Researcher: The target is a DUF4489 domain-containing protein: MPEYDKYEKDDYKKDDRKDDYKKDDHDCGCAKCCEPGHPLPKPILFECGNGGGFTFSANCSNSKEENATCICTPKTVANVTVDTSCLCRPKVKIEFSSIIHFIPDNDGHAQLEFDLVRCCKDFPECVIGTWNYEIEDDDKFAKSFCFDYCDCSTCPGCCTYIVKCRPVFVKDATICVTNCQLAVFAQGH

The starting minibinder is: RVIRRYELSLDGRVVATIELDEDLRVVQIQSFINFAAYRVGKGRFRVLDRRTDRWYDVLLEDMRRLN

Backbone model:
């Protein structure tokens, strides 16, 4: 009875994860590695997540100086989940795009912070990158804001990548972030 | 617009890259894993290490310029 599983069970000799990972950030248990020999096309996963975007409509100043800060909770502006469980030593390319709208009242000044957060099952949440963007202008405008990031330190598994945004401060302006999109490509070895 | 780029290092490790305009205002700061860098004054920056909750003061003159 040859079936799909007619390969000998010897393949289950408990490959004890010979990947000597040394637990730098944390041990990355590669469930299996690509076979050596001739290179083969590497599998790629592609996932997209859209945020609804939102407005940081803040014209607050808690101080008379430009150090004033709004008390704003970080907001999730996009997220995407990718399951790399079947990839060997996965690498993840993350691409974020958005539109920033700046609406000053006379002479406005603001700074935004974007956090890229990795949340993997069974691992602590980690801020793997942070981008700060500062504006001082008396004219309103809209501008694309994009970043990309390569996450080469993740382990195989189901991970959610989250972009969170908060104003660091906003003075004499309203600032909006719209059209948020997050894409991830994952590739094994 | 003229953009000047710098590397911010702590203990010989680059933890952020900083782009400034000609007035030394932040165009963008990209902080690496577990760090966050902020401009706190003209040519003055602070860096948070999120793992230890430690803050470091770094001067622009001590950063490596890339361009």
């Amino acid at each position: 009875m040859p079936e799909y599983d007619k390969y000998e069970k010897d393949d289950y000799k408990k490959d004890d994860r010979k990947d000597d990972y040394k637990k730098d950030d944390h041990d990355c248990g590669c469930a299996k590695c690509c076979e050596p020999g001739h290179p083969l096309p590497k599998p790629i996963l592609f996932e997209c997540g859209n945020g609804g975007g939102f407005t940081f409509s803040a014209n607050c100043s808690n101080s008379k100086e430009e150090n004033a800060t709004c008390i704003c909770t970080p907001k999730t502006v996009a997220n995407v989940t990718v399951d790399t469980s079947c990839l060997c030593r996965p690498k993840v390319k993350i691409e974020f795009s958005s539109i920033i709208h700046f609406i000053p009242d006379n002479d406005g000044h603001a700074q935004l912070e974007f956090d890229l957060v990795r949340c993997c099952k069974d691992f602590p949440e980690c801020v793997i990158g942070t981008w700060n963007y500062e504006i001082e202008d008396d004219d309103k405008f809209a501008k694309s804001f994009c970043f990309d990031y390569c996450d080469c330190s993740t382990c195989p598994g189901c991970c959610t990548y989250i972009v969170k945004c908060r104003p660091v401060f906003v003075k004499d302006a309203t600032i909006c972030v719209t059209n948020c999109q997050l894409a991830v490509f994952a590739q094994g070895h | 617009r003229v953009i000047r780029r710098y590397e911010l290092s702590l203990d010989g490790r680059v933890v952020a890259t900083i782009e400034l305009d000609e007035d030394l205002r932040v165009v963008q700061i990209q902080s690496f894993i577990n760090f966050a860098a902020y401009r706190v004054g003209k040519g003055r920056f602070r860096v948070l290490d999120r793992r230890t909750d430690r803050w470091y003061d770094v001067l622009l003159e001590d950063m490596r310029r890339l361009n």

Modeller: All structures and outcomes here are computed predictions, untested by experiment.

Researcher: Is Gln28Ala+Asn34Glu likely to make the binder stickier toward the target?

Modeller: No, likely far less sticky. In the starting binder, our template, Gln28 on strand 3 rests against target Trp131, and loop residue Asn34 forms a backbone hydrogen bond with target Val127. The candidate has no reliable pose. Alanine may leave the tryptophan uncovered, but either mutation could be responsible.

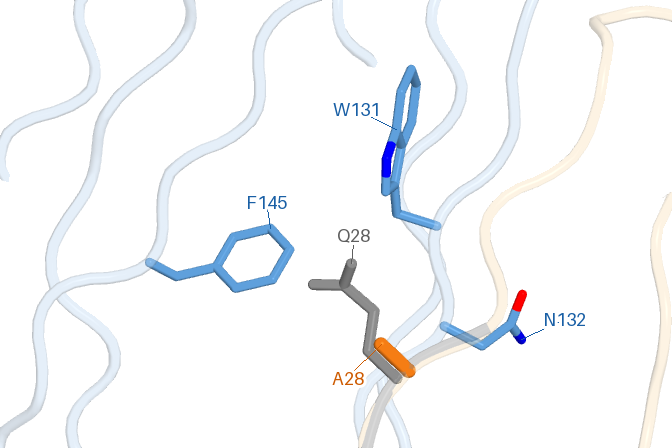
Gln28Ala overlaid on the template's pose, with the old side chain gray, the new one orange and target Trp131, Asn132 and Phe145 blue. Throughout, dashed lines are the polar contacts of just the one model drawn; the description keeps to bonds found in a majority of the models.

Researcher: Is Gln30Glu+Ser31Tyr a gain or a loss for binding?

Modeller: A large predicted loss, with no dependable placement. On the template's strand 3, Gln30 lies against target Trp131 and Ser31 pairs backbones with target Thr130. A new charge or a bulky ring may disturb that close pairing.

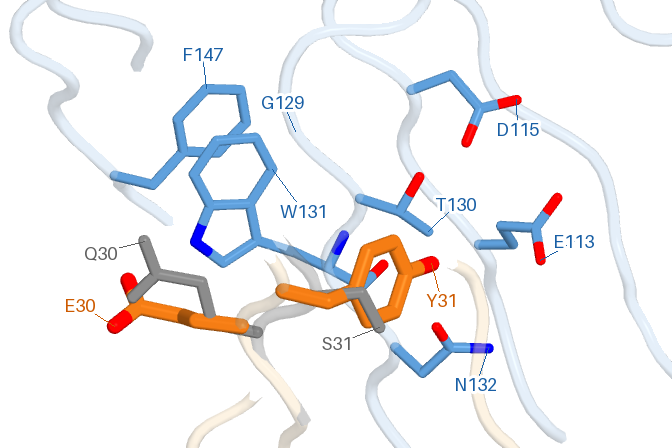
Gln30Glu+Ser31Tyr overlaid on the template's pose, near target Thr130 and Trp131.

Researcher: Does binding get worse or better with Ile18Val+Gln28Leu?

Modeller: Better, most likely, so this becomes the template. Binder position 18, on strand 2, makes no lasting contact either way. Where Gln28 meets only target Trp131, leucine also reaches Tyr133 and Phe145. A hydrophobic side chain suits this aromatic patch and plausibly explains the gain, though the mutations come together.

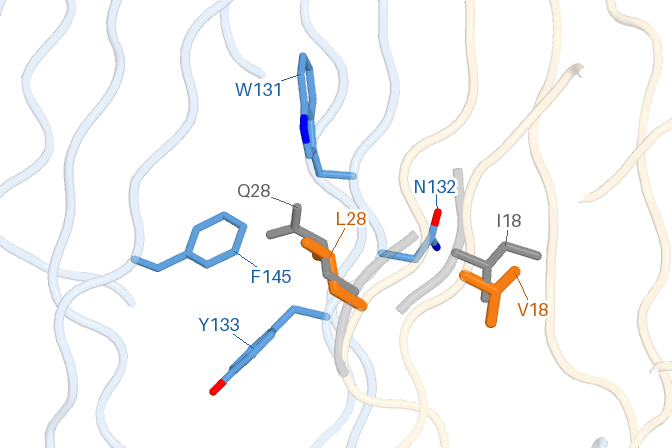
Ile18Val+Gln28Leu with target Trp131, Tyr133 and Phe145.

Researcher: Does Arg25Asn+Arg50Met bind better or worse than the template?

Modeller: Worse; predicted binding drops sharply, and no clear pose emerges. Both arginines sit in binder loops: Arg25 forms a salt bridge with target Glu136, while Arg50 forms one with target Asp115, touches Val127 and hydrogen-bonds to Thr130. Neutral replacements cannot supply either bridge.

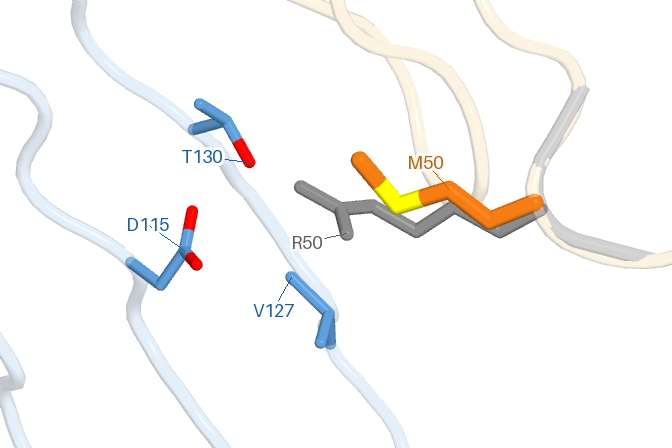
Arg50Met overlaid on the template's pose, near target Asp115, Val127 and Thr130.

Researcher: Is binding worse or better with Val26His+Ile29Asp?

Modeller: Far worse, as modelled, without a trustworthy pose. The template's loop residue Val26 leans on target Glu134, and Ile29 pairs backbones with target Asn132. Aspartate is a poor strand former and may unsettle strand 3.

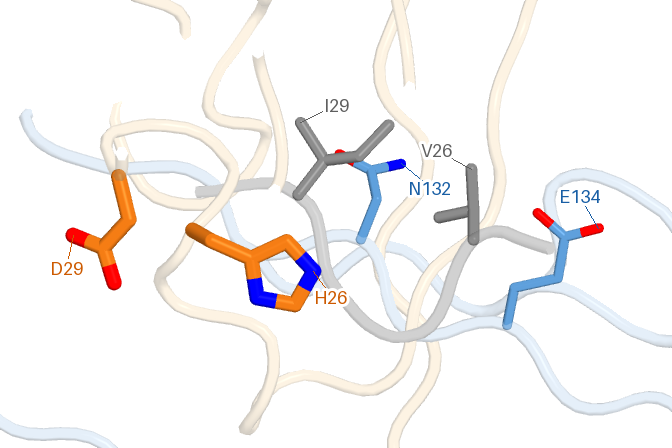
Val26His+Ile29Asp overlaid on the template's pose, near target Asn132 and Glu134.

Researcher: Is Asn34Tyr+Phe35His likely to make the binder stickier?

Modeller: No, likely less sticky. Asn34's backbone hydrogen bond to target Val127 gives way to a glancing touch. Binder position 35, on strand 4, only grazes target Thr130 with either residue. Leu28 also loses target Tyr133, suggesting that the disturbance spreads along the interface.

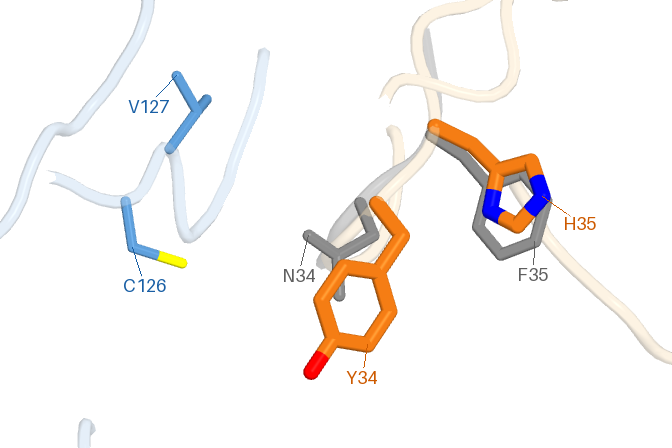
Asn34Tyr+Phe35His with target Cys126 and Val127.

Researcher: In your view, is Arg25Lys+Tyr38Ser a gain or a loss?

Modeller: A large computed loss, with a different pose. The template's Tyr38, on strand 4, hydrogen-bonds to target Glu113 and Arg166 and lies against Glu113 and Val168; little serine holds no steady contact. Lysine keeps Arg25's charge but loses its bridge to target Glu136, perhaps because the binder moves.

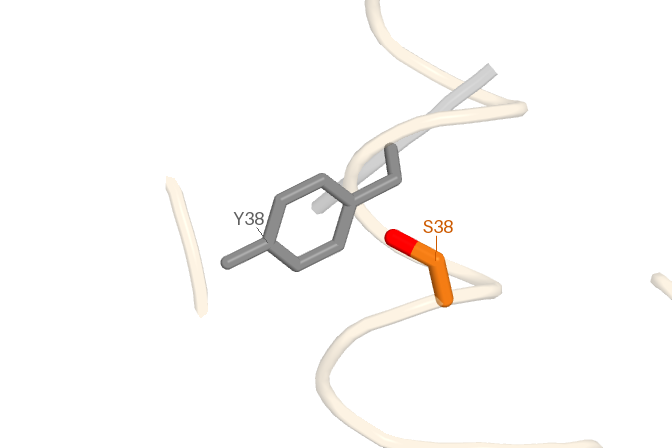
Tyr38Ser, with the old binder laid onto the new pose.

Researcher: Does binding get worse or better with Val26Arg+Val27His?

Modeller: Much worse, most likely, and the placement is uncertain. In the template, Val26 touches target Glu134 while Val27, on strand 3, pairs with its backbone. Arginine might seem suited to that glutamate, but losing the compact valines may spoil the backbone fit.

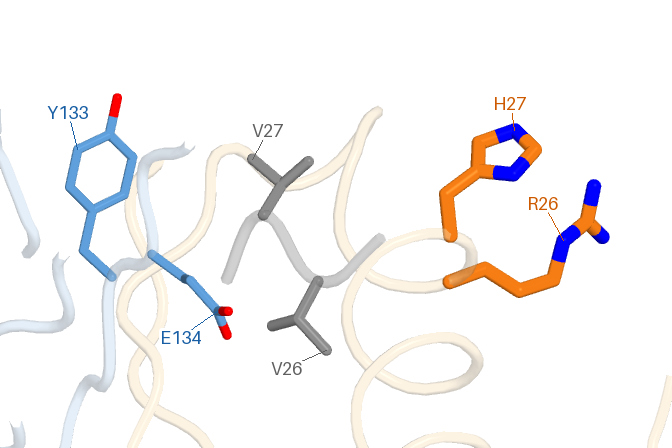
Val26Arg+Val27His overlaid on the template's pose, near target Tyr133 and Glu134.

Researcher: I'm considering ordering Arg25Thr+Ile29Val. Does it bind better or worse than the template?

Modeller: Worse; expected binding falls steeply, with no settled pose. Threonine cannot replace Arg25's salt bridge to target Glu136. Valine could in principle keep Ile29's backbone bond to target Asn132, so I suspect the lost arginine, although it isn't isolated.

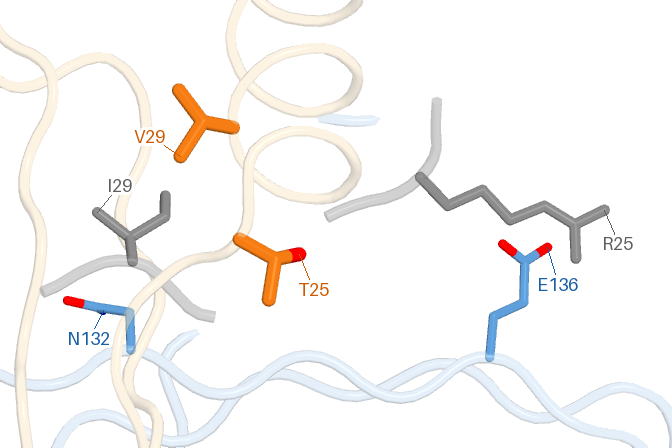
Arg25Thr+Ile29Val overlaid on the template's pose, near target Asn132 and Glu136.

Researcher: Is binding worse or better with Arg25Pro+Val27Arg?

Modeller: Far worse in the prediction, which offers no convincing pose. Proline removes the charge facing target Glu136 and constrains the binder's loop, possibly straining position 27's backbone bond to target Glu134. The new arginine apparently cannot compensate.

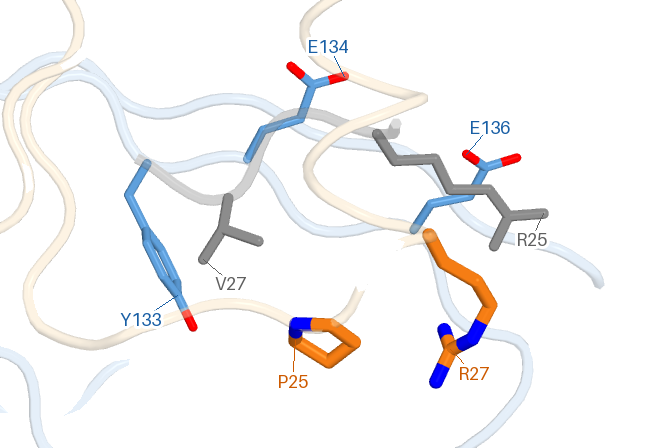
Arg25Pro+Val27Arg overlaid on the template's pose, near target Tyr133, Glu134 and Glu136.

Researcher: Is Arg25Leu+Leu28Ile likely to make the binder stickier?

Modeller: No, likely far less sticky, with no reliable placement. Leucine cannot form Arg25's bridge to target Glu136. Isoleucine branches closer to the backbone than Leu28 and may fit target Trp131, Tyr133 and Phe145 less well.

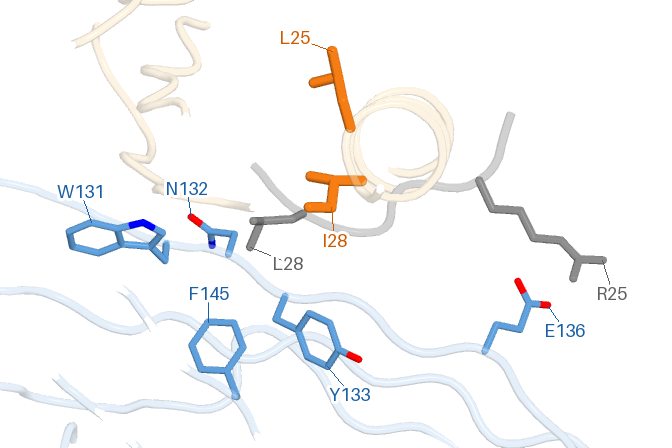
Arg25Leu+Leu28Ile overlaid on the template's pose, near target Trp131, Tyr133, Glu136 and Phe145.

Researcher: Is Ile33Arg+Asp57Pro a gain or a loss?

Modeller: A predicted gain, making it the template. Binder loop position 33 trades packing against target Cys126 and Ile128 for a backbone hydrogen bond with Ile128. The pose shifts: Arg50 gains a salt bridge to target Glu113, and Asn34 loses its bond to target Val127. Binder position 57, on strand 6, has no steady contact before or after, but could contribute through the fold.

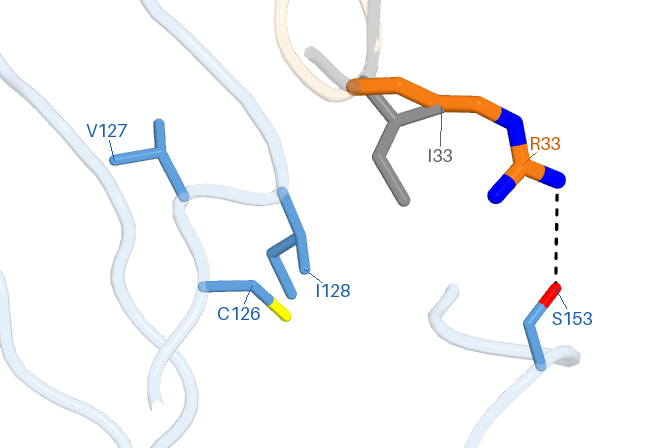
Ile33Arg with target Cys126, Val127 and Ile128.

Researcher: Does binding get worse or better with Arg13Glu+Leu24Gly?

Modeller: Better, most likely, and this becomes the template. Neither binder position, 13 on strand 2 or 24 in a loop, steadily touches the target before or after, so the effect seems indirect. As the pose shifts, binder Arg39 gains packing and a salt bridge with target Glu134, plus a backbone hydrogen bond to target Gln111, while binder Val26 leaves Glu134.

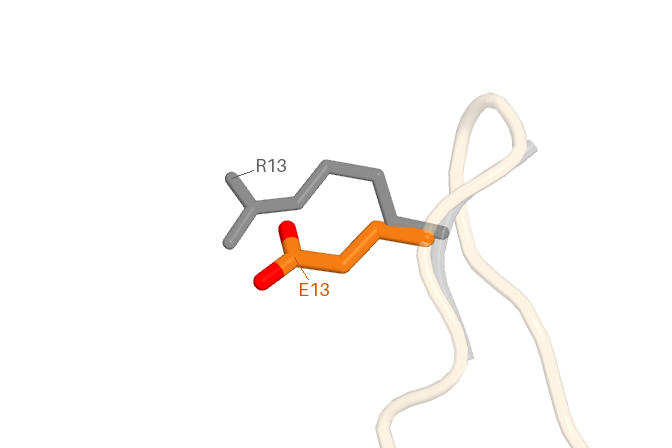
Arg13Glu, with the old binder laid onto the new pose.

Researcher: Does Arg33Tyr+Thr52Glu bind better or worse than the template?

Modeller: Neither; predicted binding is about the same despite a shifted pose, so the template stays. Its Arg33 now only brushes target Val127, Ile128 and Gly129, as does tyrosine. Binder loop position 52 makes no lasting contact either way. Such light involvement may explain the tolerance.

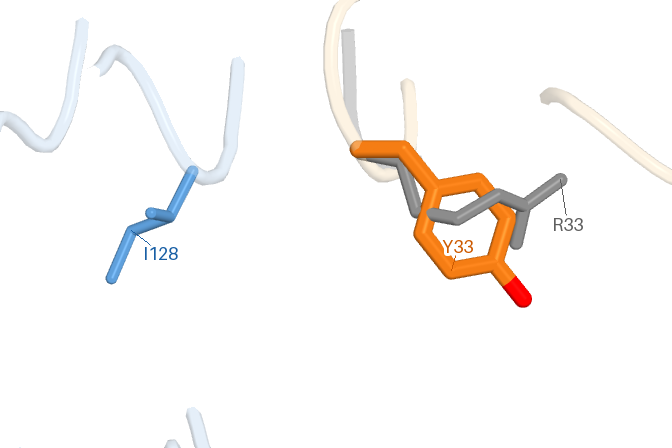
Arg33Tyr with target Ile128.

Researcher: Is binding worse or better with Arg25Asn+Arg50Glu?

Modeller: Far worse, as computed, with no credible pose. The binder gives up the arginines that bridge to target Glu136 and Asp115. Glutamate may also be repelled by Asp115 and miss Arg50's contacts with target Val127 and Thr130, though the candidate with neutral methionine here fares badly too.

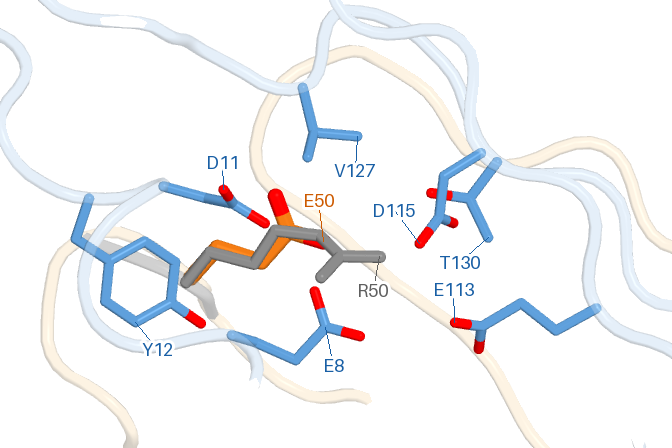
Arg50Glu overlaid on the template's pose, near target Glu113, Asp115, Val127 and Thr130.

Researcher: Is Leu28Gln+Arg33Leu likely to make the binder stickier?

Modeller: No, likely much less sticky. Leu28 nestles against target Trp131, Tyr133 and Phe145, whereas glutamine merely skims Trp131, Asn132 and Phe145. The pose shifts, and Arg39 loses its bond to target Gln111. Position 33 goes from light contact to a backbone bond with target Ile128, which apparently cannot offset those losses.

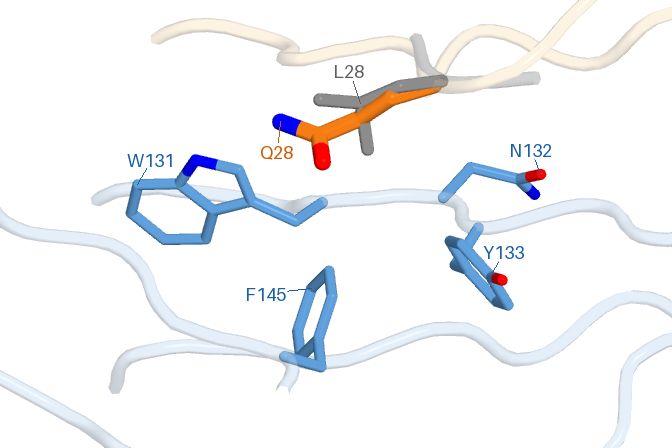
Leu28Gln with target Trp131, Asn132, Tyr133 and Phe145.

Researcher: Which design is best overall?

Modeller: The template carrying Arg13Glu+Ile18Val+Leu24Gly+Gln28Leu+Ile33Arg+Asp57Pro has a confidently modelled interface and is predicted to bind far better than the start. Its sequence is: RVIRRYELSLDGEVVATVELDEDGRVVLIQSFRNFAAYRVGKGRFRVLDRRTDRWYPVLLEDMRRLN

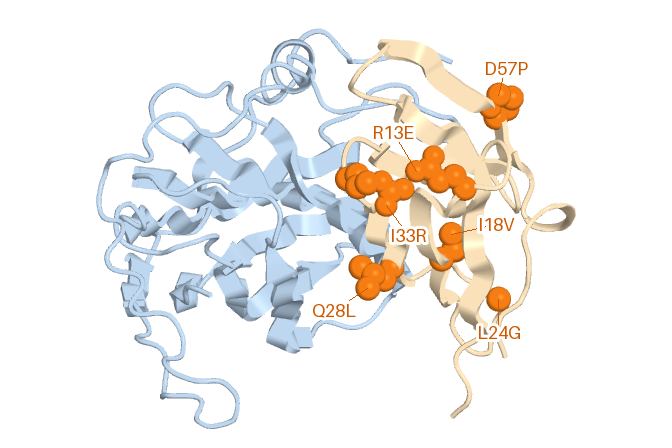
The final complex, with the target pale blue, the binder pale orange and side chains that differ from the start as orange spheres.

Researcher: What does this target want from a binder?

Modeller: The predictions favor a strand whose Val27, Ile29 and Ser31 pair backbones with target Glu134, Asn132 and Thr130. On it, hydrophobic Leu28 covers target Trp131, Tyr133 and Phe145, with binder Gln30 also against the tryptophan.

Around that strand, they favor binder arginines at 25, 39 and 50, facing target Glu136, Glu134 and Asp115. Binder Tyr38 supplies a ring and hydroxyl for target Glu113, Arg166 and Val168, and binder Arg46 rests on target Met1.

They argue against replacing Arg25 or Arg50, shrinking Tyr38, making position 28 small or polar, or adding charge or bulk to the paired strand. There seems to be more freedom at binder position 33 and away from the interface. Because every candidate changes two residues, each single-position preference remains an inference.